Q: The target is a bacterial diadenosine tetraphosphate (Ap4A) hydrolase.

Target sequence: MKKKECIFCLKKENEFVLENKLAAAFWDAHPVSKGHLLIITKEHKDNFFELDDAEVLAINSLLRAGKKMLLKKYQPAGFNIGINVGKTAGQTVMHCHIHLIPRYLGDVPDPRGGIRKMLPAAHK

Starting nanobody, numbered sequentially: QLQLVESGGGLVQAGGSMRLSCAASRNISEYNFGWHRQAPGKQRELVAKILLVGALYADSVKGRFTISRDNTKNTVYLQMNSLKVEDTAVYYCAAINIWTRDEYWGQGTQVTVSS

Predicted structure:
Amino acid sequence: MKKKECIFCLKKENEFVLENKLAAAFWDAHPVSKGHLLIITKEHKDNFFELDDAEVLAINSLLRAGKKMLLKKYQPAGFNIGINVGKTAGQTVMHCHIHLIPRYLGDVPDPRGGIRKMLPAAHK
Amino acid sequence: QLQLVESGGGLVQAGGSMRLSCAASRNISEYNFGWHRQAPGKQRELVAKILLVGALYADSVKGRFTISRDNTKNTVYLQMNSLKVEDTAVYYCAAINIWTRDEYWGQGTQVTVSS
């Protein structure tokens, strides 16, 4: 089902870079790195935990295709894959979307910790 | 500018087969392609699309039509089997650059399926 007010439900087919039956990918409007992709379900689902298994598999297929495409084009040295679930975790569009973020040598001074840096680290 | 030229259309009897070709004027490795059709008095509809990975089909042609691409020949194909009278239409090739999203269309080729 699609919702009229959802900016991801309103995406037109010519905006999709990758697509299968249940999912599509397009360029992030505010990329944090060169080649930053968003992957969405075609049906409106508020977040990742509302997806059925077929939708999860469809997203995974596009993640793998996106990785392959980005490696060929930009030769990133790594990737971050992330999902914000809920407002407290920073989800701002309530339509399930997965970030595929290519990473490049030297893009930050110290990349150690990766996703853990989204919260200030306690002593470890 | 990408130019697209469709060929292979014509008259075919119901139950027959036909292969459409879409020749591109340059390398196609970074384009998604689609075949659309427009029957007299009807709206243009997507028939099949081929992305860099995978293909998608309209329900009305699934199992009968196959889209494919040959990057070395800069050509996209539509193999149409088990043709029906309702498949009669002008068939258009369309391409979208995956990076710029620029859209290009061919002039179309007529397919006529007779009973």

A: All structures and outcomes here are computed predictions, not measurements.

Q: In the binder's CDR2, L51 rests against target L18 and E19, and L56 against target E19, N20 and K21. Where does L51K+L56T stand relative to the starting baseline?

A: Far behind, as predicted. The mutant finds no reliable pose. Losing nonpolar contact may be why, but neither substitution can be singled out.

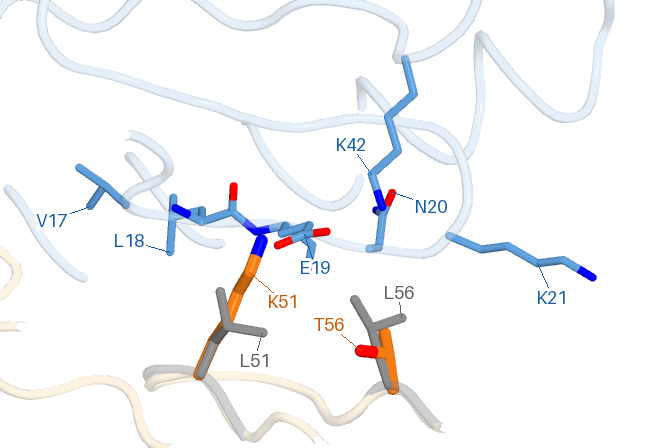
L51K+L56T overlaid on the earlier pose near target L18, E19, N20 and K21, with old side chains gray, new ones orange and target residues blue. Throughout, dashed lines are the polar contacts of just the one model drawn; the text counts only contacts that most of the models share.

Q: The binder's CDR3 residue R101 lies against target E15 and forms a salt bridge with it. Which direction does predicted binding move with R101Y?

A: Sharply downward. No dependable pose emerges, perhaps because tyrosine lacks arginine's flexible reach and charged guanidinium group.

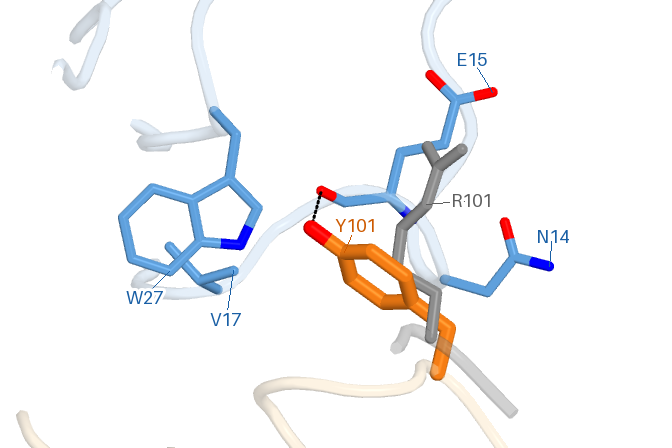
R101Y with target N14, E15, V17 and W27.

Q: The binder's S29, in CDR1, has no lasting target contact. If we make S29D, do we lose predicted affinity?

A: No, it stays about the same. Aspartate makes no steady contact either, which probably explains why. The baseline keeps serine.

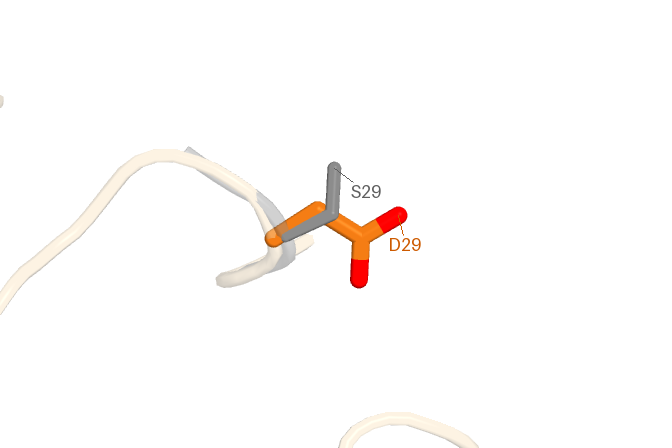
S29D, with no target residue near enough to draw.

Q: Binder L51 touches target L18 and E19, while its CDR2 neighbor G54 has no stable partner. Does L51F+G54A compromise recognition?

A: No, predicted recognition improves, and this becomes the baseline. F51 covers target V17, L18 and E19, and A54 meets target N20. Binder I98 gains target V17, while R101 loses its packing against target E15. Broader contact may help, though the credit cannot be divided between the substitutions.

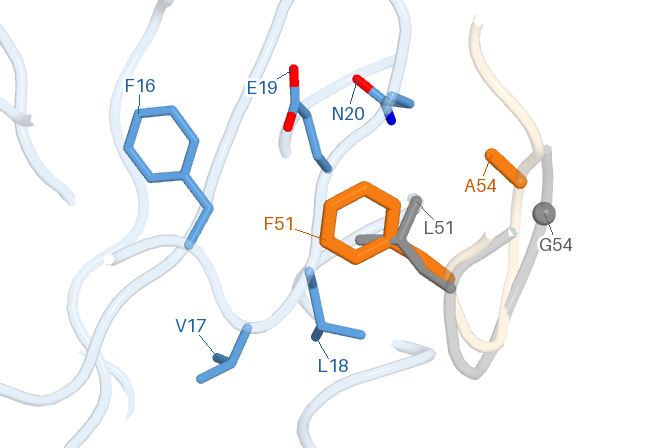
L51F+G54A with target F16 through N20.

Q: In CDR3, binder I98 touches target V17 and M69 and makes a backbone hydrogen bond to target W27. Is I98Y predicted to be a weaker or stronger partner?

A: Much weaker, the prediction suggests. The mutant cannot be placed reliably; the ring may fit poorly where the smaller, branched isoleucine sits.

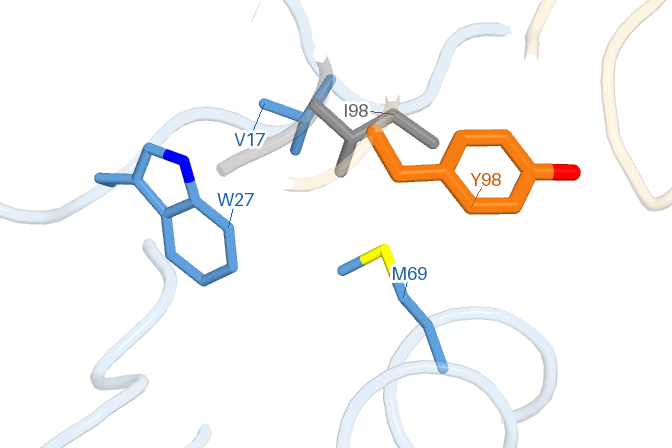
I98Y with target V17, W27 and M69.

Q: Binder R101 now only grazes target E15 and W27. Where does R101K stand against the baseline?

A: Far behind in predicted binding. Lysine brushes the same residues, so the contacts do not explain the drop. Positive charge alone seems insufficient.

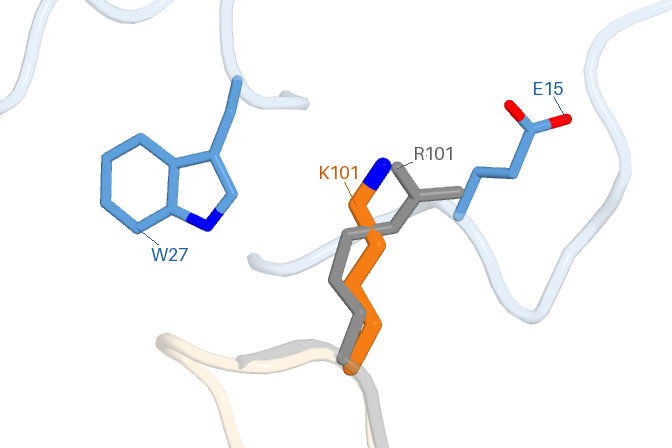
R101K with target E15 and W27.

Q: Near that lightly engaged R101, binder W99 in CDR3 nestles against target W27, M69, L70, K73 and Y74. Which way does modelled binding move with W99F+R101M?

A: Steeply downward. There is no trustworthy pose, and this mutant alone cannot show which substitution is responsible.

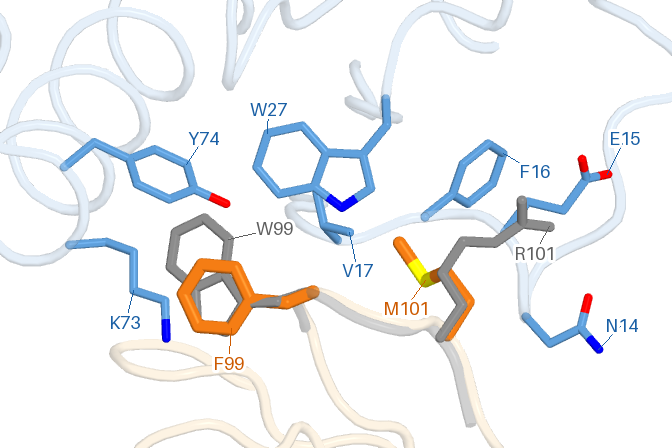
W99F+R101M overlaid on the earlier pose near target E15, W27, K73 and Y74.

Q: Binder L56 touches target E19 and N20, and W99 occupies the patch around target W27 and Y74. Does L56H+W99E cost predicted affinity?

A: Yes, it falls greatly, and no convincing pose remains. Glutamate plausibly suits that largely nonpolar patch poorly, but the histidine could also contribute.

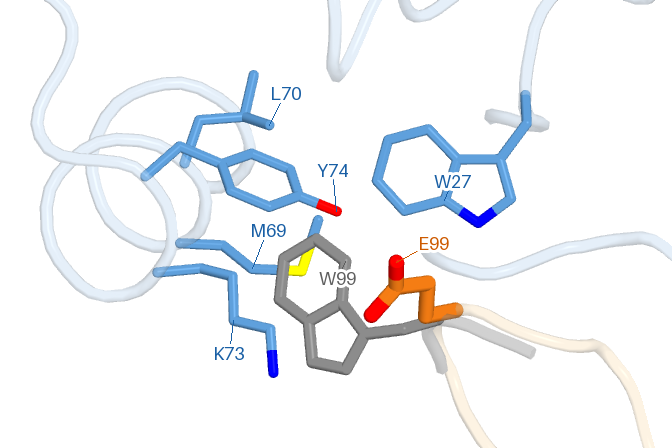
W99E overlaid on the earlier pose near target W27, M69, L70, K73 and Y74.

Q: In CDR1, binder N32 hydrogen-bonds to the backbone of target V17. Does N32Q compromise recognition?

A: Yes, severely in the prediction. The binder's placement becomes uncertain. Glutamine keeps the amide, but its extra methylene probably spoils the bond's geometry.

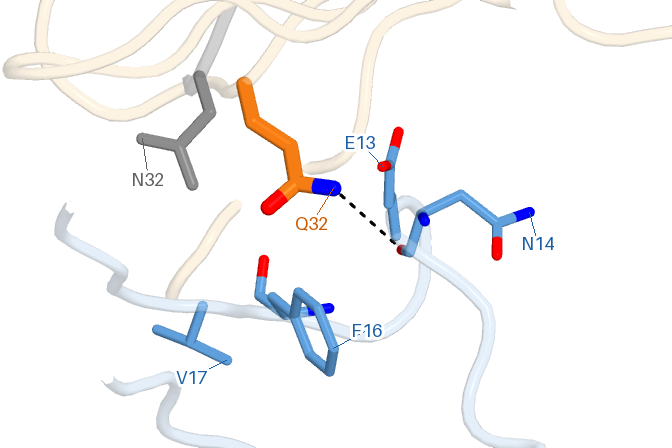
N32Q with target E13, N14, F16 and V17.

Q: Binder W99 still contacts target W27, M69, L70, K73 and Y74. Does W99F alone make a weaker or stronger predicted partner?

A: Stronger, by the prediction, and it joins the baseline. F99 keeps all those contacts except L70, and binder E30 now rests against target K73. The smaller ring may fit more comfortably. This also points to R101M as the likely liability in W99F+R101M.

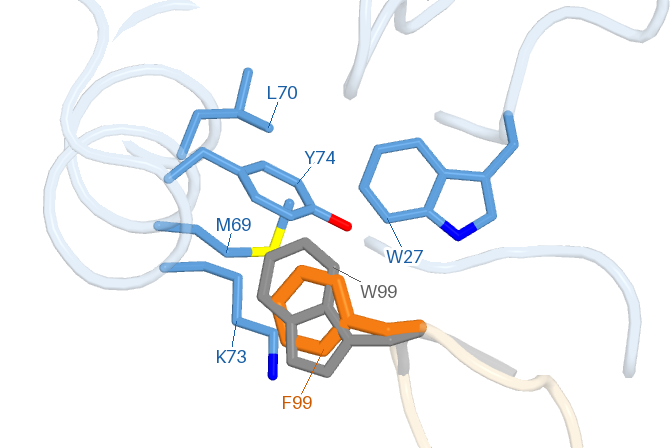
W99F with target W27, M69, L70, K73 and Y74.

Q: Binder F51 lies along target F16, V17, L18 and E19. Where does F51D stand?

A: About level in predicted binding, so the baseline keeps F51. Aspartate touches target L18 and hydrogen-bonds to the backbone of target E19. Binder K49 gains packing against that glutamate, while A54 loses target N20. The hydrogen bond may offset the lost ring contacts.

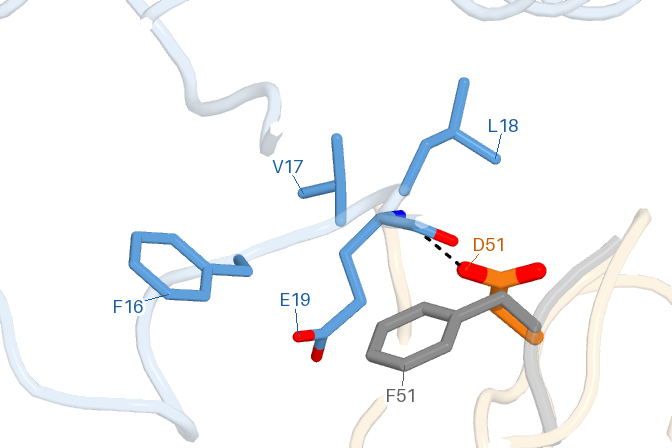
F51D with target F16, V17, L18 and E19.

Q: In CDR2, binder L52 leans on target L18 and M69. Which direction does predicted binding take with L52I?

A: Downward. Isoleucine retains target M69 but loses L18 and gains nothing in return. Branching closer to the backbone may fit less well here.

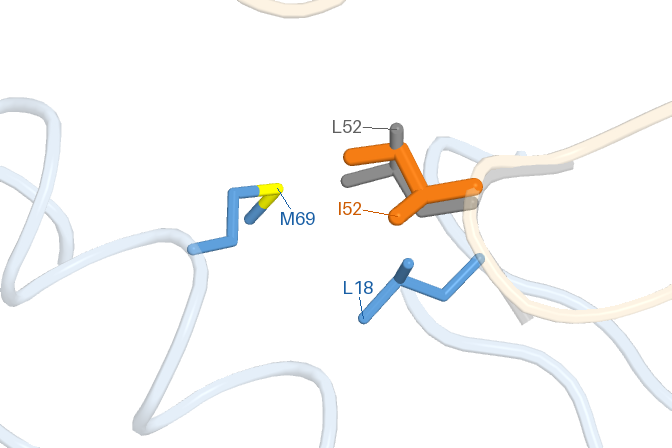
L52I with target L18 and M69.

Q: Binder I98 still meets target V17 and M69, with its backbone bond to target W27. If we make I98Y on the baseline carrying F99, do we lose predicted affinity?

A: Yes, it falls. Tyrosine keeps the bond and target M69 but loses V17. Binder E30, F51 and L52 also lose packing against target K73, F16 and M69, respectively, suggesting that the ring unsettles the wider interface.

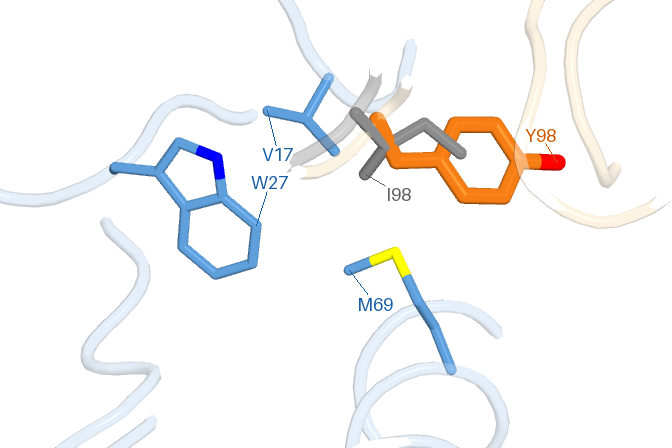
I98Y with target V17, W27 and M69.

Q: Binder L56 sits against target E19 and N20. Does L56R compromise recognition?

A: Yes, predicted recognition suffers badly. Arginine touches target E19, N20 and K21 and even forms a salt bridge with E19, but it approaches the positive target K42. Binder R101 also loses a hydrogen bond to the backbone of target F16. Repulsion and that loss may outweigh the new bridge.

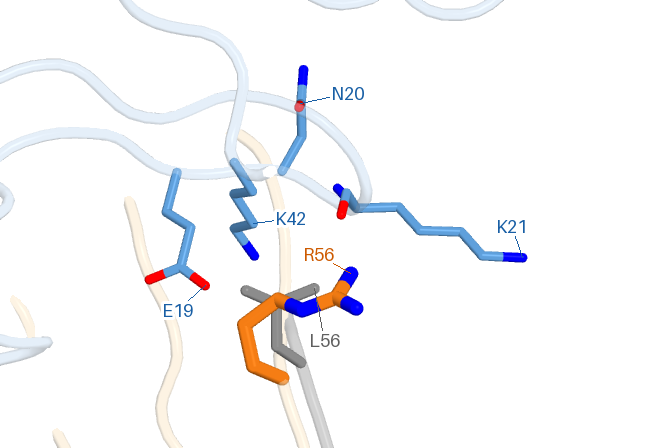
L56R with target E19, N20, K21 and K42.

Q: Returning to binder L52, against target L18 and M69, is L52Y a weaker or stronger predicted partner?

A: Apparently neither, and the baseline keeps leucine. Tyrosine trades both contacts for target A65, which may compensate.

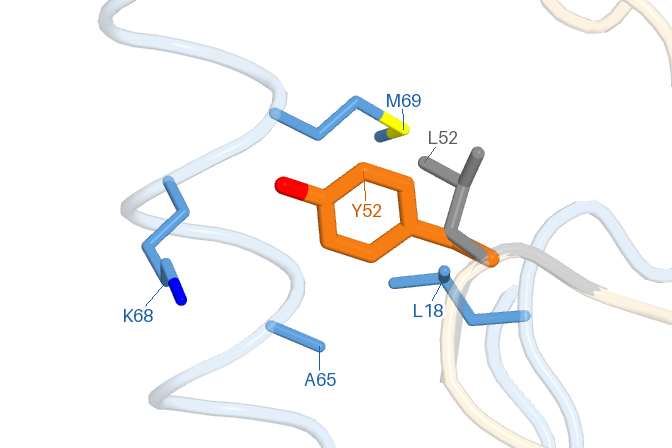
L52Y with target L18, A65, K68 and M69.

Q: Binder F99 fits against target W27, M69, K73 and Y74. Where does F99S stand?

A: Far behind the baseline in predicted binding. Serine only skims target W27 and K73, and binder E30, F51 and L52 each lose some packing. Salt bridges appear from binder D59 to target K21 and from binder R101 to target E15, but seemingly cannot replace the ring.

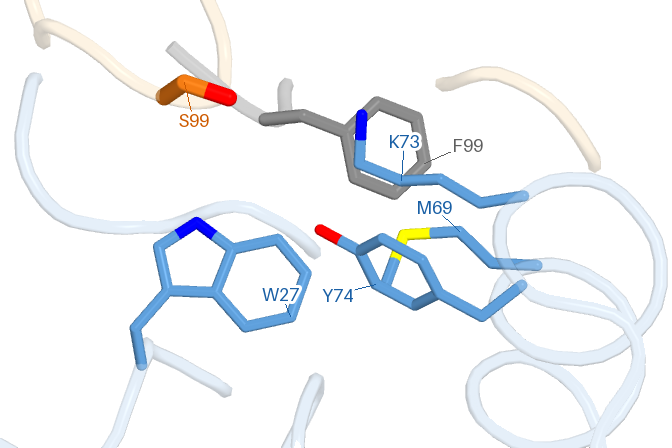
F99S with target W27, M69, K73 and Y74.

Q: Binder F51 spans target F16 through E19. Which way does predicted binding move with F51N?

A: Upward, making this the baseline. Asparagine contacts target L18 and E19 and hydrogen-bonds to the E19 backbone. Binder V53 shifts from target A65 to L18 and L62, while binder L56 loses target N20 and R101 loses its bond to target F16. Asparagine probably supplies a backbone bond, as aspartate does, without putting negative charge beside a glutamate.

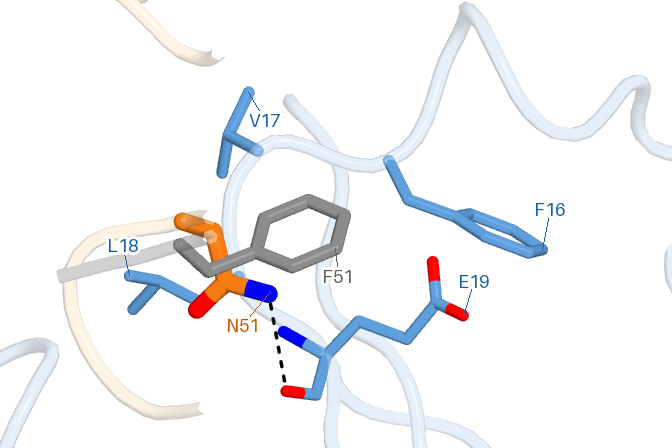
F51N with target F16, V17, L18 and E19.

Q: Which design ranks best overall?

A: The one carrying L51N+G54A+W99F. It is predicted to bind far better than the start, with a confidently modelled interface.

Its sequence: QLQLVESGGGLVQAGGSMRLSCAASRNISEYNFGWHRQAPGKQRELVAKINLVAALYADSVKGRFTISRDNTKNTVYLQMNSLKVEDTAVYYCAAINIFTRDEYWGQGTQVTVSS

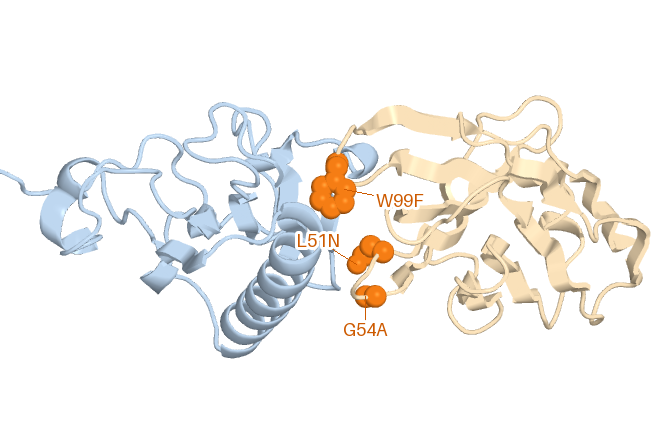
The whole final complex, with the target pale blue, the binder pale orange and the side chains of L51N+G54A+W99F as orange spheres.

Q: What does this target want from a binder?

A: In CDR3, the predictions favor an aromatic ring at 99 against target W27, M69, K73 and Y74, with phenylalanine ahead of tryptophan. They favor isoleucine at 98 beside target M69, and arginine at 101, which in the final design touches target W27 and bonds to the backbone of target N14.

Along the target strand from V17 to E19, they favor asparagines at binder positions 32 and 51, short neutral amides that bond to its backbone. Leucine suits binder 56 and 52, although 52 tolerates tyrosine. Binder A54 meets target N20, but its own contribution is untested. So are the salt bridges from binder E30 to target K73 and from binder K49 to target E13 and E19.

In the binder, the predictions argue against a small polar residue at 99, tyrosine at 98, isoleucine at 52 and arginine at 56 near target K42. Even conservative-looking substitutions such as N32Q and R101K carry large predicted costs.